# Mutating a minibinder against a flavin reductase-like protein

The target is a bacterial flavin reductase-like domain-containing protein.

Target sequence: MKQKEAILADSGWKERSIKEFSGSPSQRIGSDWMLITAGDVSKDKSSWNTMTASWGGLGVLWGRDVAFMFIRPSRQTYHLANASSLFTLSFFDESCRTALDLCGVKSGRDIDKASEAGLTPIVFGSGTAAGAVGFKEAKEIIVCRKLYTHDFDPSKFLDPVSIEKAYNGQDYHRMFIGEIISFQCH

Starting binder sequence: GFLSDMMLKLMSPKNRKEAIKLGDEAEVLYAQMKKAKKAGDKEEYKFAEEEFRKVAEKLMLFN

Predicted structure:
Amino acid sequence: MKQKEAILADSGWKERSIKEFSGSPSQRIGSDWMLITAGDVSKDKSSWNTMTASWGGLGVLWGRDVAFMFIRPSRQTYHLANASSLFTLSFFDESCRTALDLCGVKSGRDIDKASEAGLTPIVFGSGTAAGAVGFKEAKEIIVCRKLYTHDFDPSKFLDPVSIEKAYNGQDYHRMFIGEIISFQCH
Amino acid sequence: GFLSDMMLKLMSPKNRKEAIKLGDEAEVLYAQMKKAKKAGDKEEYKFAEEEFRKVAEKLMLFN
């Protein structure tokens, strides 16, 4: 399936310190949701993928500002997230909630989810965010460079009865830890 | 369909049945939204949009 080509991000995007990202991750990620986006657009501006995520985190690790995202191997975005050095977390106001609903529930195998949702893919052309893919309609985009990945080990679940219900013995999420290298606001 | 065939195959039978049911509901509601938008029916669009959101929230529990 072919994604719409990302267009150059306009000059309205301003880089800010991640310390200006306001609100609880429980609200911003768990309730408001986000789009996670990965891709390598150096050769092909349509080589990216996105999905809605309600699991994640923001924090500090190894002395760096980091973000955590979690993707099942069965998701289309998984493959590009593994292949790409960058990923982004895009946050929207309420006017885009239907787009997030669609991107969270619709399979990307047979459609371009972002086009179906009326979202416009953008790529940052310069600066610390160069090469990162997000969406014109987002209010905030956190740009991350991958540092580490890890697959959940079921032998390490300390509340296995409840946690294993998310899994049928397989398709455990891969955790991606990325350094926050740019925080773009529009 | 809404969920991929791969994801559905990896789910427990109980979760698969529920996910298929919710996916079918989502498909109907999404089609209803698109029809209302094309017709300019703002009240029907808003109703269908709110119902779609409820179904999407349930499907995201399988995320």

All structures here are computer models, and the effects on binding are predicted from them rather than measured.

1. The first candidate is L3M/R53N. Binder Leu3, in the opening loop, grazes target Val105 and Ser107, while Arg53 in helix 3 forms a salt bridge with target Glu94 and lies against Asp101 and the like-charged Arg97. The pair leaves the predicted stability of the complex about unchanged, so the starting design remains the baseline. Met3 makes a backbone hydrogen bond with target Val105 and Asn53 hydrogen-bonds to target Thr98, perhaps offsetting the lost salt bridge.

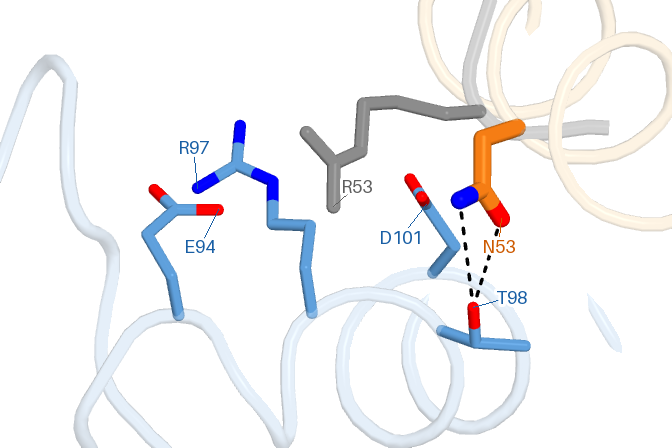
R53N is shown with target Glu94, Arg97, Thr98 and Asp101, with the old side chain gray, the new one orange and target residues blue. Throughout, dashed lines are the polar contacts of just the one model drawn; the discussion ignores those that don't recur across predictions.

2. F2W/M7F changes binder Phe2, which rests on target Val105, and Met7 in helix 1, which lies against target Arg72 and Arg75. Of the two designs, the variant is the better predicted binder, and it becomes the baseline. Trp2 spreads over target Leu102, Val105 and Lys106 and makes a backbone hydrogen bond with Ser107, while Phe7 keeps both arginine contacts. Broader aromatic surfaces may help, though neither mutation is tested alone.

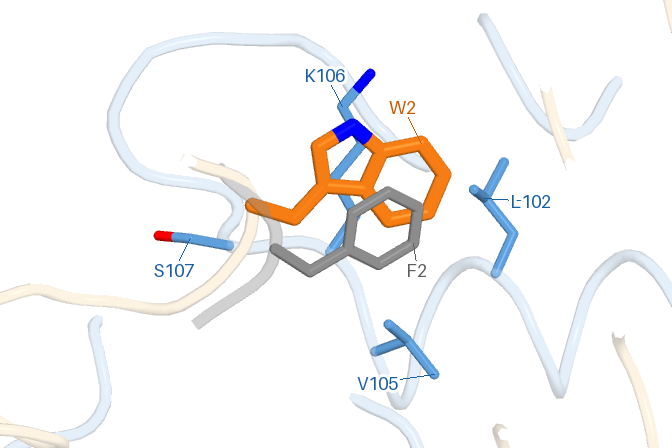
F2W is shown with target Leu102, Val105, Lys106 and Ser107.

3. W2Q/E57M replaces that tryptophan and binder Glu57 in helix 3, which touches target Trp33 and pairs with Arg97. Binding is predicted to worsen, and the baseline stays. Gln2 finds no lasting contact, and Met57 keeps target Trp33 but cannot form the salt bridge. Either loss could be responsible.

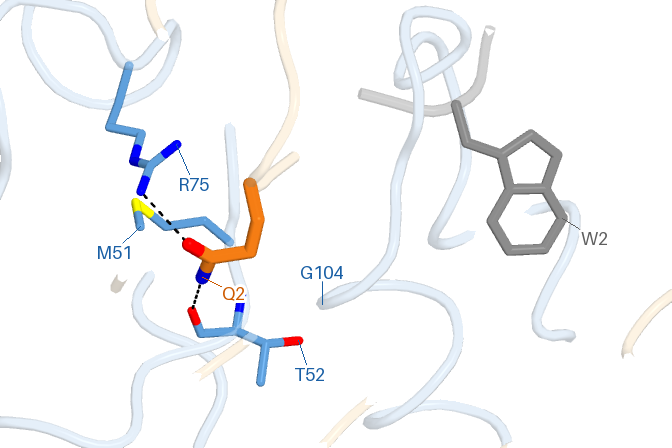
W2Q is shown with target Met51, Thr52, Arg75 and Gly104, the old binder overlaid on the new pose.

4. L10W/R53L alters binder Leu10, which contacts target Gln170 and Asp171 from the end of helix 1, and Arg53, the partner of target Glu94. The pair is predicted to destabilize the complex greatly and is dropped. The variant cannot be placed reliably on the target, so no contacts explain the result.

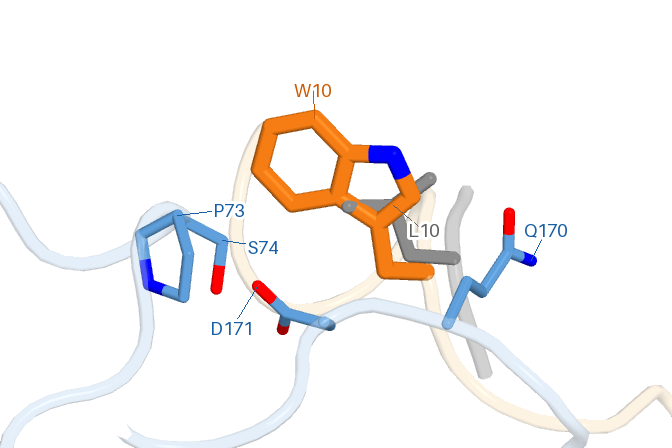
L10W is shown with target Pro73, Ser74, Gln170 and Asp171, the variant overlaid on the baseline's pose.

5. N15L/E57R changes binder Asn15 in helix 2, which hydrogen-bonds to the backbone of target Lys165, and Glu57, the partner of target Arg97. The baseline is by far the better predicted binder. Leu15 has no stable contact, and Arg57, although bonded to the backbone of target Ser31, puts a positive charge beside Arg97. Repulsion in place of attraction probably compounds the lost hydrogen bond.

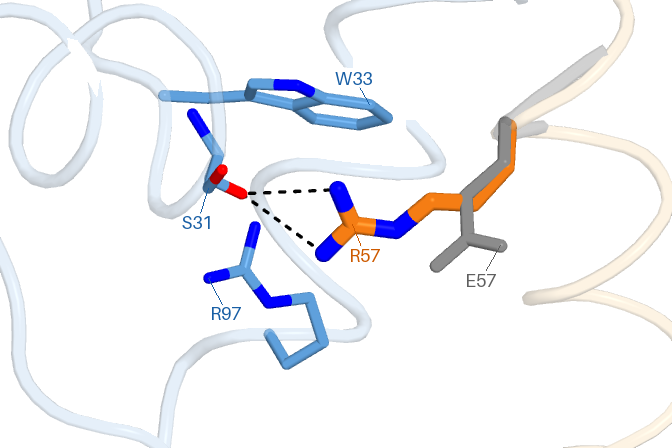
E57R is shown with target Ser31, Trp33 and Arg97.

6. L3Y/F7H/Y30M/F52S replaces the binder's lightly engaged Leu3 and three aromatics: Phe7 on target Arg72 and Arg75, Tyr30 (helix 2) on target Leu102, and Phe52 (helix 3) on target Asp101 and Leu102. Much worse binding is expected, so the baseline stands. His7 hydrogen-bonds to target Arg72 but leaves Arg75, and the other new side chains only brush the target. Reduced nonpolar packing is a plausible cause.

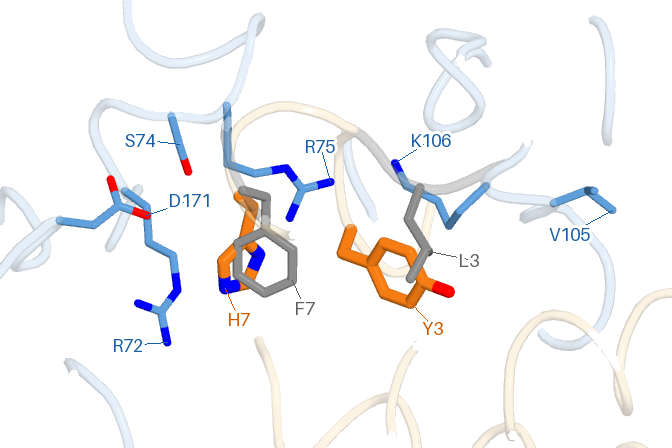
F7H and L3Y are shown with target Arg72, Ser74, Arg75, Val105, Lys106 and Asp171.

7. M60R/F62L alters the end of helix 3. Binder Met60 sits among target Trp33, Thr52, Ala53, Ser54 and Gly104, and the backbone of binder Phe62 bonds to target Arg72. The mutations strongly destabilize the modelled complex and are discarded. Arg60 retains only target Trp33, Leu62 disengages, and binder Phe7 loses both arginines. The pocket may be poorly suited to a long, charged side chain.

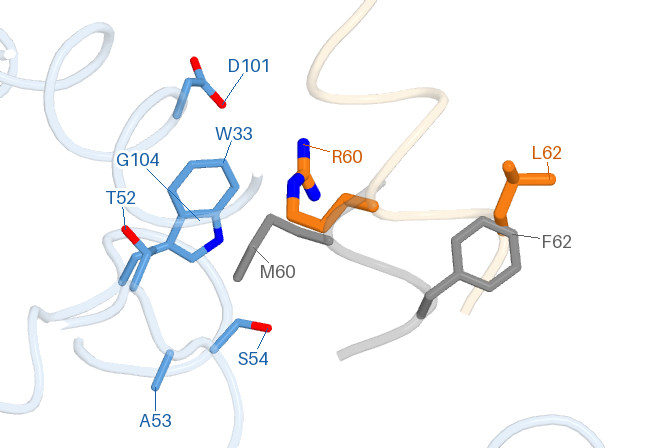
M60R and F62L are shown with target Trp33, Thr52, Ala53, Ser54, Asp101 and Gly104.

8. Y30R/K34R changes two helix 2 residues: Tyr30, which rests on target Leu102, and Lys34, which just reaches target Glu116. Of the two designs, the baseline is predicted to bind better. Both arginines form salt bridges with Glu116, but binder Trp2 loses its packing against target Leu102, Val105 and Lys106. Charge pairs, which compete with water, may not repay that loss.

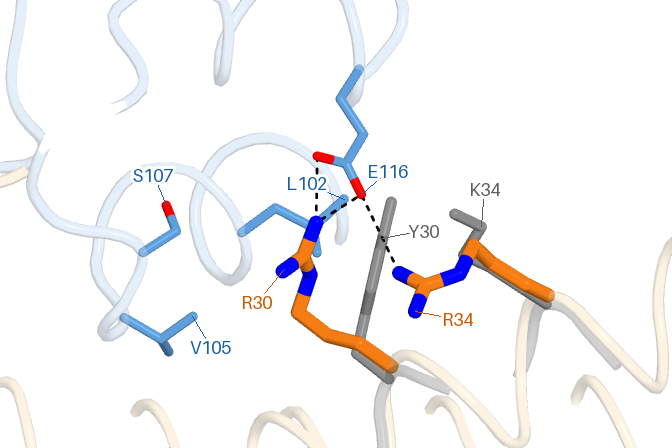
Y30R and K34R are shown with target Leu102, Val105, Ser107 and Glu116.

9. F7M/E49A reverts binder Phe7, which lies on target Arg72 and Arg75, and shortens Glu49 in helix 3, which hydrogen-bonds to target Thr98. The prediction is worse binding, and neither mutation is kept. Met7 holds only Arg75, and Ala49 cannot make the hydrogen bond. Both losses may contribute.

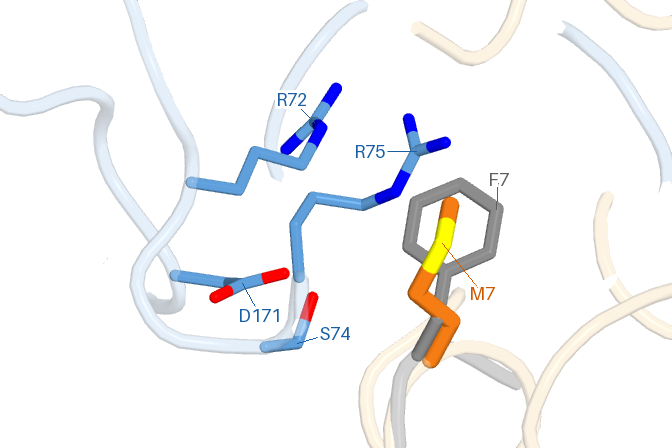
F7M is shown with target Arg72, Ser74, Arg75 and Asp171.

10. F7W/F52Q enlarges the ring facing the same target arginines and replaces binder Phe52, which covers target Asp101 and Leu102. The complex is computed to be far less stable, so the baseline remains. Trp7 contacts target Ser74 and Arg75 but not Arg72, and Gln52 only skims target Asp101. As in candidate 6, a smaller, polar residue at position 52 gives up packing, though both candidates also change position 7.

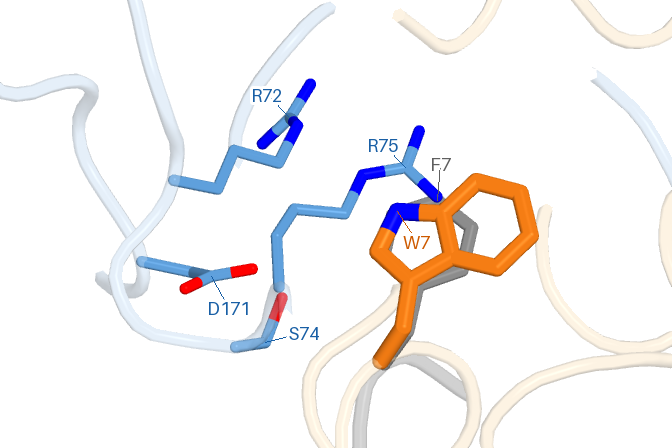
F7W is shown with target Arg72, Ser74, Arg75 and Asp171.

11. L10Q/M60E makes two binder side chains polar: Leu10, against target Gln170 and Asp171, and Met60, in the pocket beside target Trp33. The prediction favors the baseline by a wide margin. Gln10 keeps its neighbors but loses a backbone hydrogen bond to Gln170. Glu60 hydrogen-bonds to target Ser54 yet leaves Thr52, Ala53 and Gly104, again suggesting that charge fits poorly here.

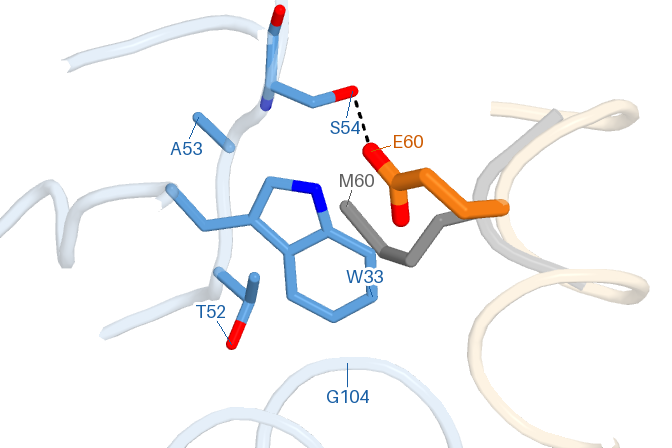
M60E is shown with target Trp33, Thr52, Ala53, Ser54 and Gly104.

12. M6E/Y30W changes binder Met6 in helix 1, which touches target Ser74, and Tyr30, which touches target Leu102. Better binding is expected, and the candidate becomes the baseline. Glu6 stays on Ser74, while Trp30 spans target Thr98, Leu102 and Glu116 and hydrogen-bonds to the last. The indole's broad face and hydrogen bond donor seem suited to this mixed surface, although Glu6 may share the credit.

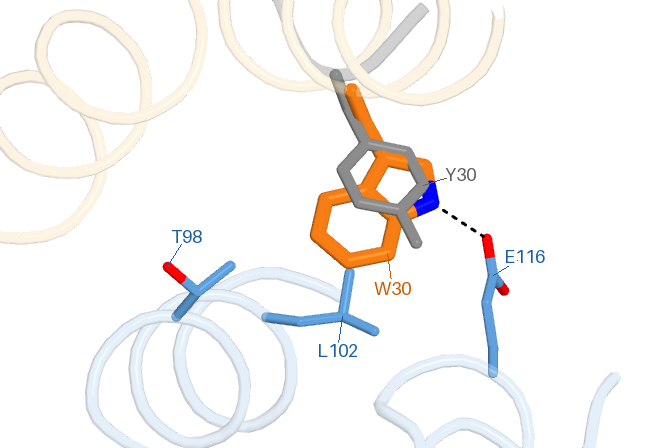
Y30W is shown with target Thr98, Leu102 and Glu116.

13. W2F/W30Y reverts both binder tryptophans: Trp2, on target Leu102, Val105 and Lys106, and Trp30, on target Thr98, Leu102 and Glu116. This is predicted to destabilize the complex, so both stay. Phe2 keeps the same partners, and Tyr30 loses only Thr98. The contacts explain little, though smaller rings may bury less surface.

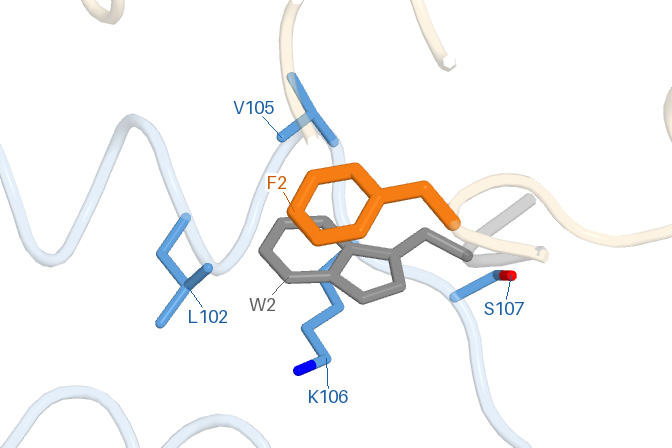
W2F is shown with target Leu102, Val105, Lys106 and Ser107.

14. E6R/M60F reverses the charge of binder Glu6, beside target Ser74, and replaces Met60 in the pocket by target Trp33. The better predicted binder is the baseline, by a large margin. Both new residues keep the old partners, but binder Phe7, Ser12 and Asn15 lose target Arg72, Asn168 and Lys165, respectively. A rigid ring in the pocket may shift the binder, or Arg6 may be repelled by nearby target arginines.

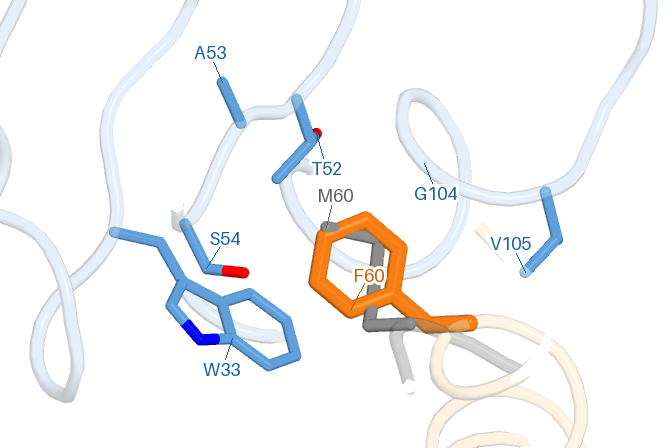
M60F is shown with target Trp33, Thr52, Ala53, Ser54, Gly104 and Val105.

15. L10G/S12T/K35A/L59F changes binder Leu10, on target Gln170 and Asp171; loop residue Ser12, on target Asn168; Lys35 in helix 2, which has no regular target partner; and Leu59 in helix 3, on target Val105. Binding is predicted to improve, and all four are kept. Thr12 stays on Asn168, which now hydrogen-bonds to the backbones of binder Gly10 and Met11, while the backbone of binder Lys9 bonds to target Gln170. Phe59 covers target Gly104 as well as Val105, and Ala35 remains unengaged. Glycine's flexibility may let the backbone settle against the target loop, but no mutation's share is isolated.

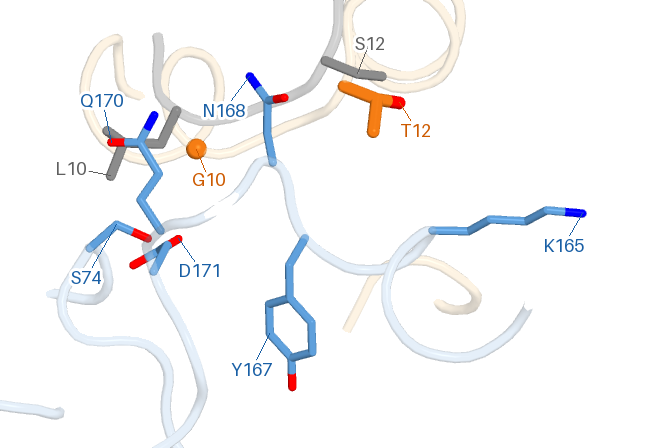
L10G and S12T are shown with target Ser74, Lys165, Tyr167, Asn168, Gln170 and Asp171.

The best design overall is candidate 15, which carries F2W/M6E/M7F/L10G/S12T/Y30W/K35A/L59F. Its interface is modelled with confidence, and it is predicted to bind far better than the starting design.

Final binder sequence: GWLSDEFLKGMTPKNRKEAIKLGDEAEVLWAQMKAAKKAGDKEEYKFAEEEFRKVAEKFMLFN

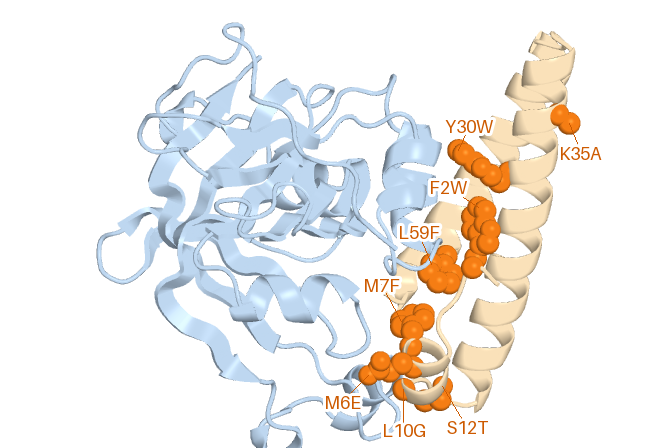
The final complex is shown with the target pale blue, the binder pale orange and side chains that differ from the start as orange spheres.

Because every candidate combines mutations, preferences at single positions are inferences. The predictions favor broad aromatics around target Leu102 and Val105: tryptophan at binder positions 2 and 30, and phenylalanine at 52 and possibly 59. They also favor binder Phe7 against target Arg72 and Arg75, and the flexible, uncharged Met60 in the pocket beside target Trp33.

Around this packing, the favored design keeps binder Glu57 paired with target Arg97, Glu49 with target Thr98 and Asn15 with the backbone of target Lys165. Near binder position 10, backbone hydrogen bonds appear able to stand in for side-chain packing. The predictions argue against charge or a bulky ring at binder position 60, a positive charge at 57, smaller polar residues at 2 or 52, and new salt bridges gained at the expense of aromatic packing.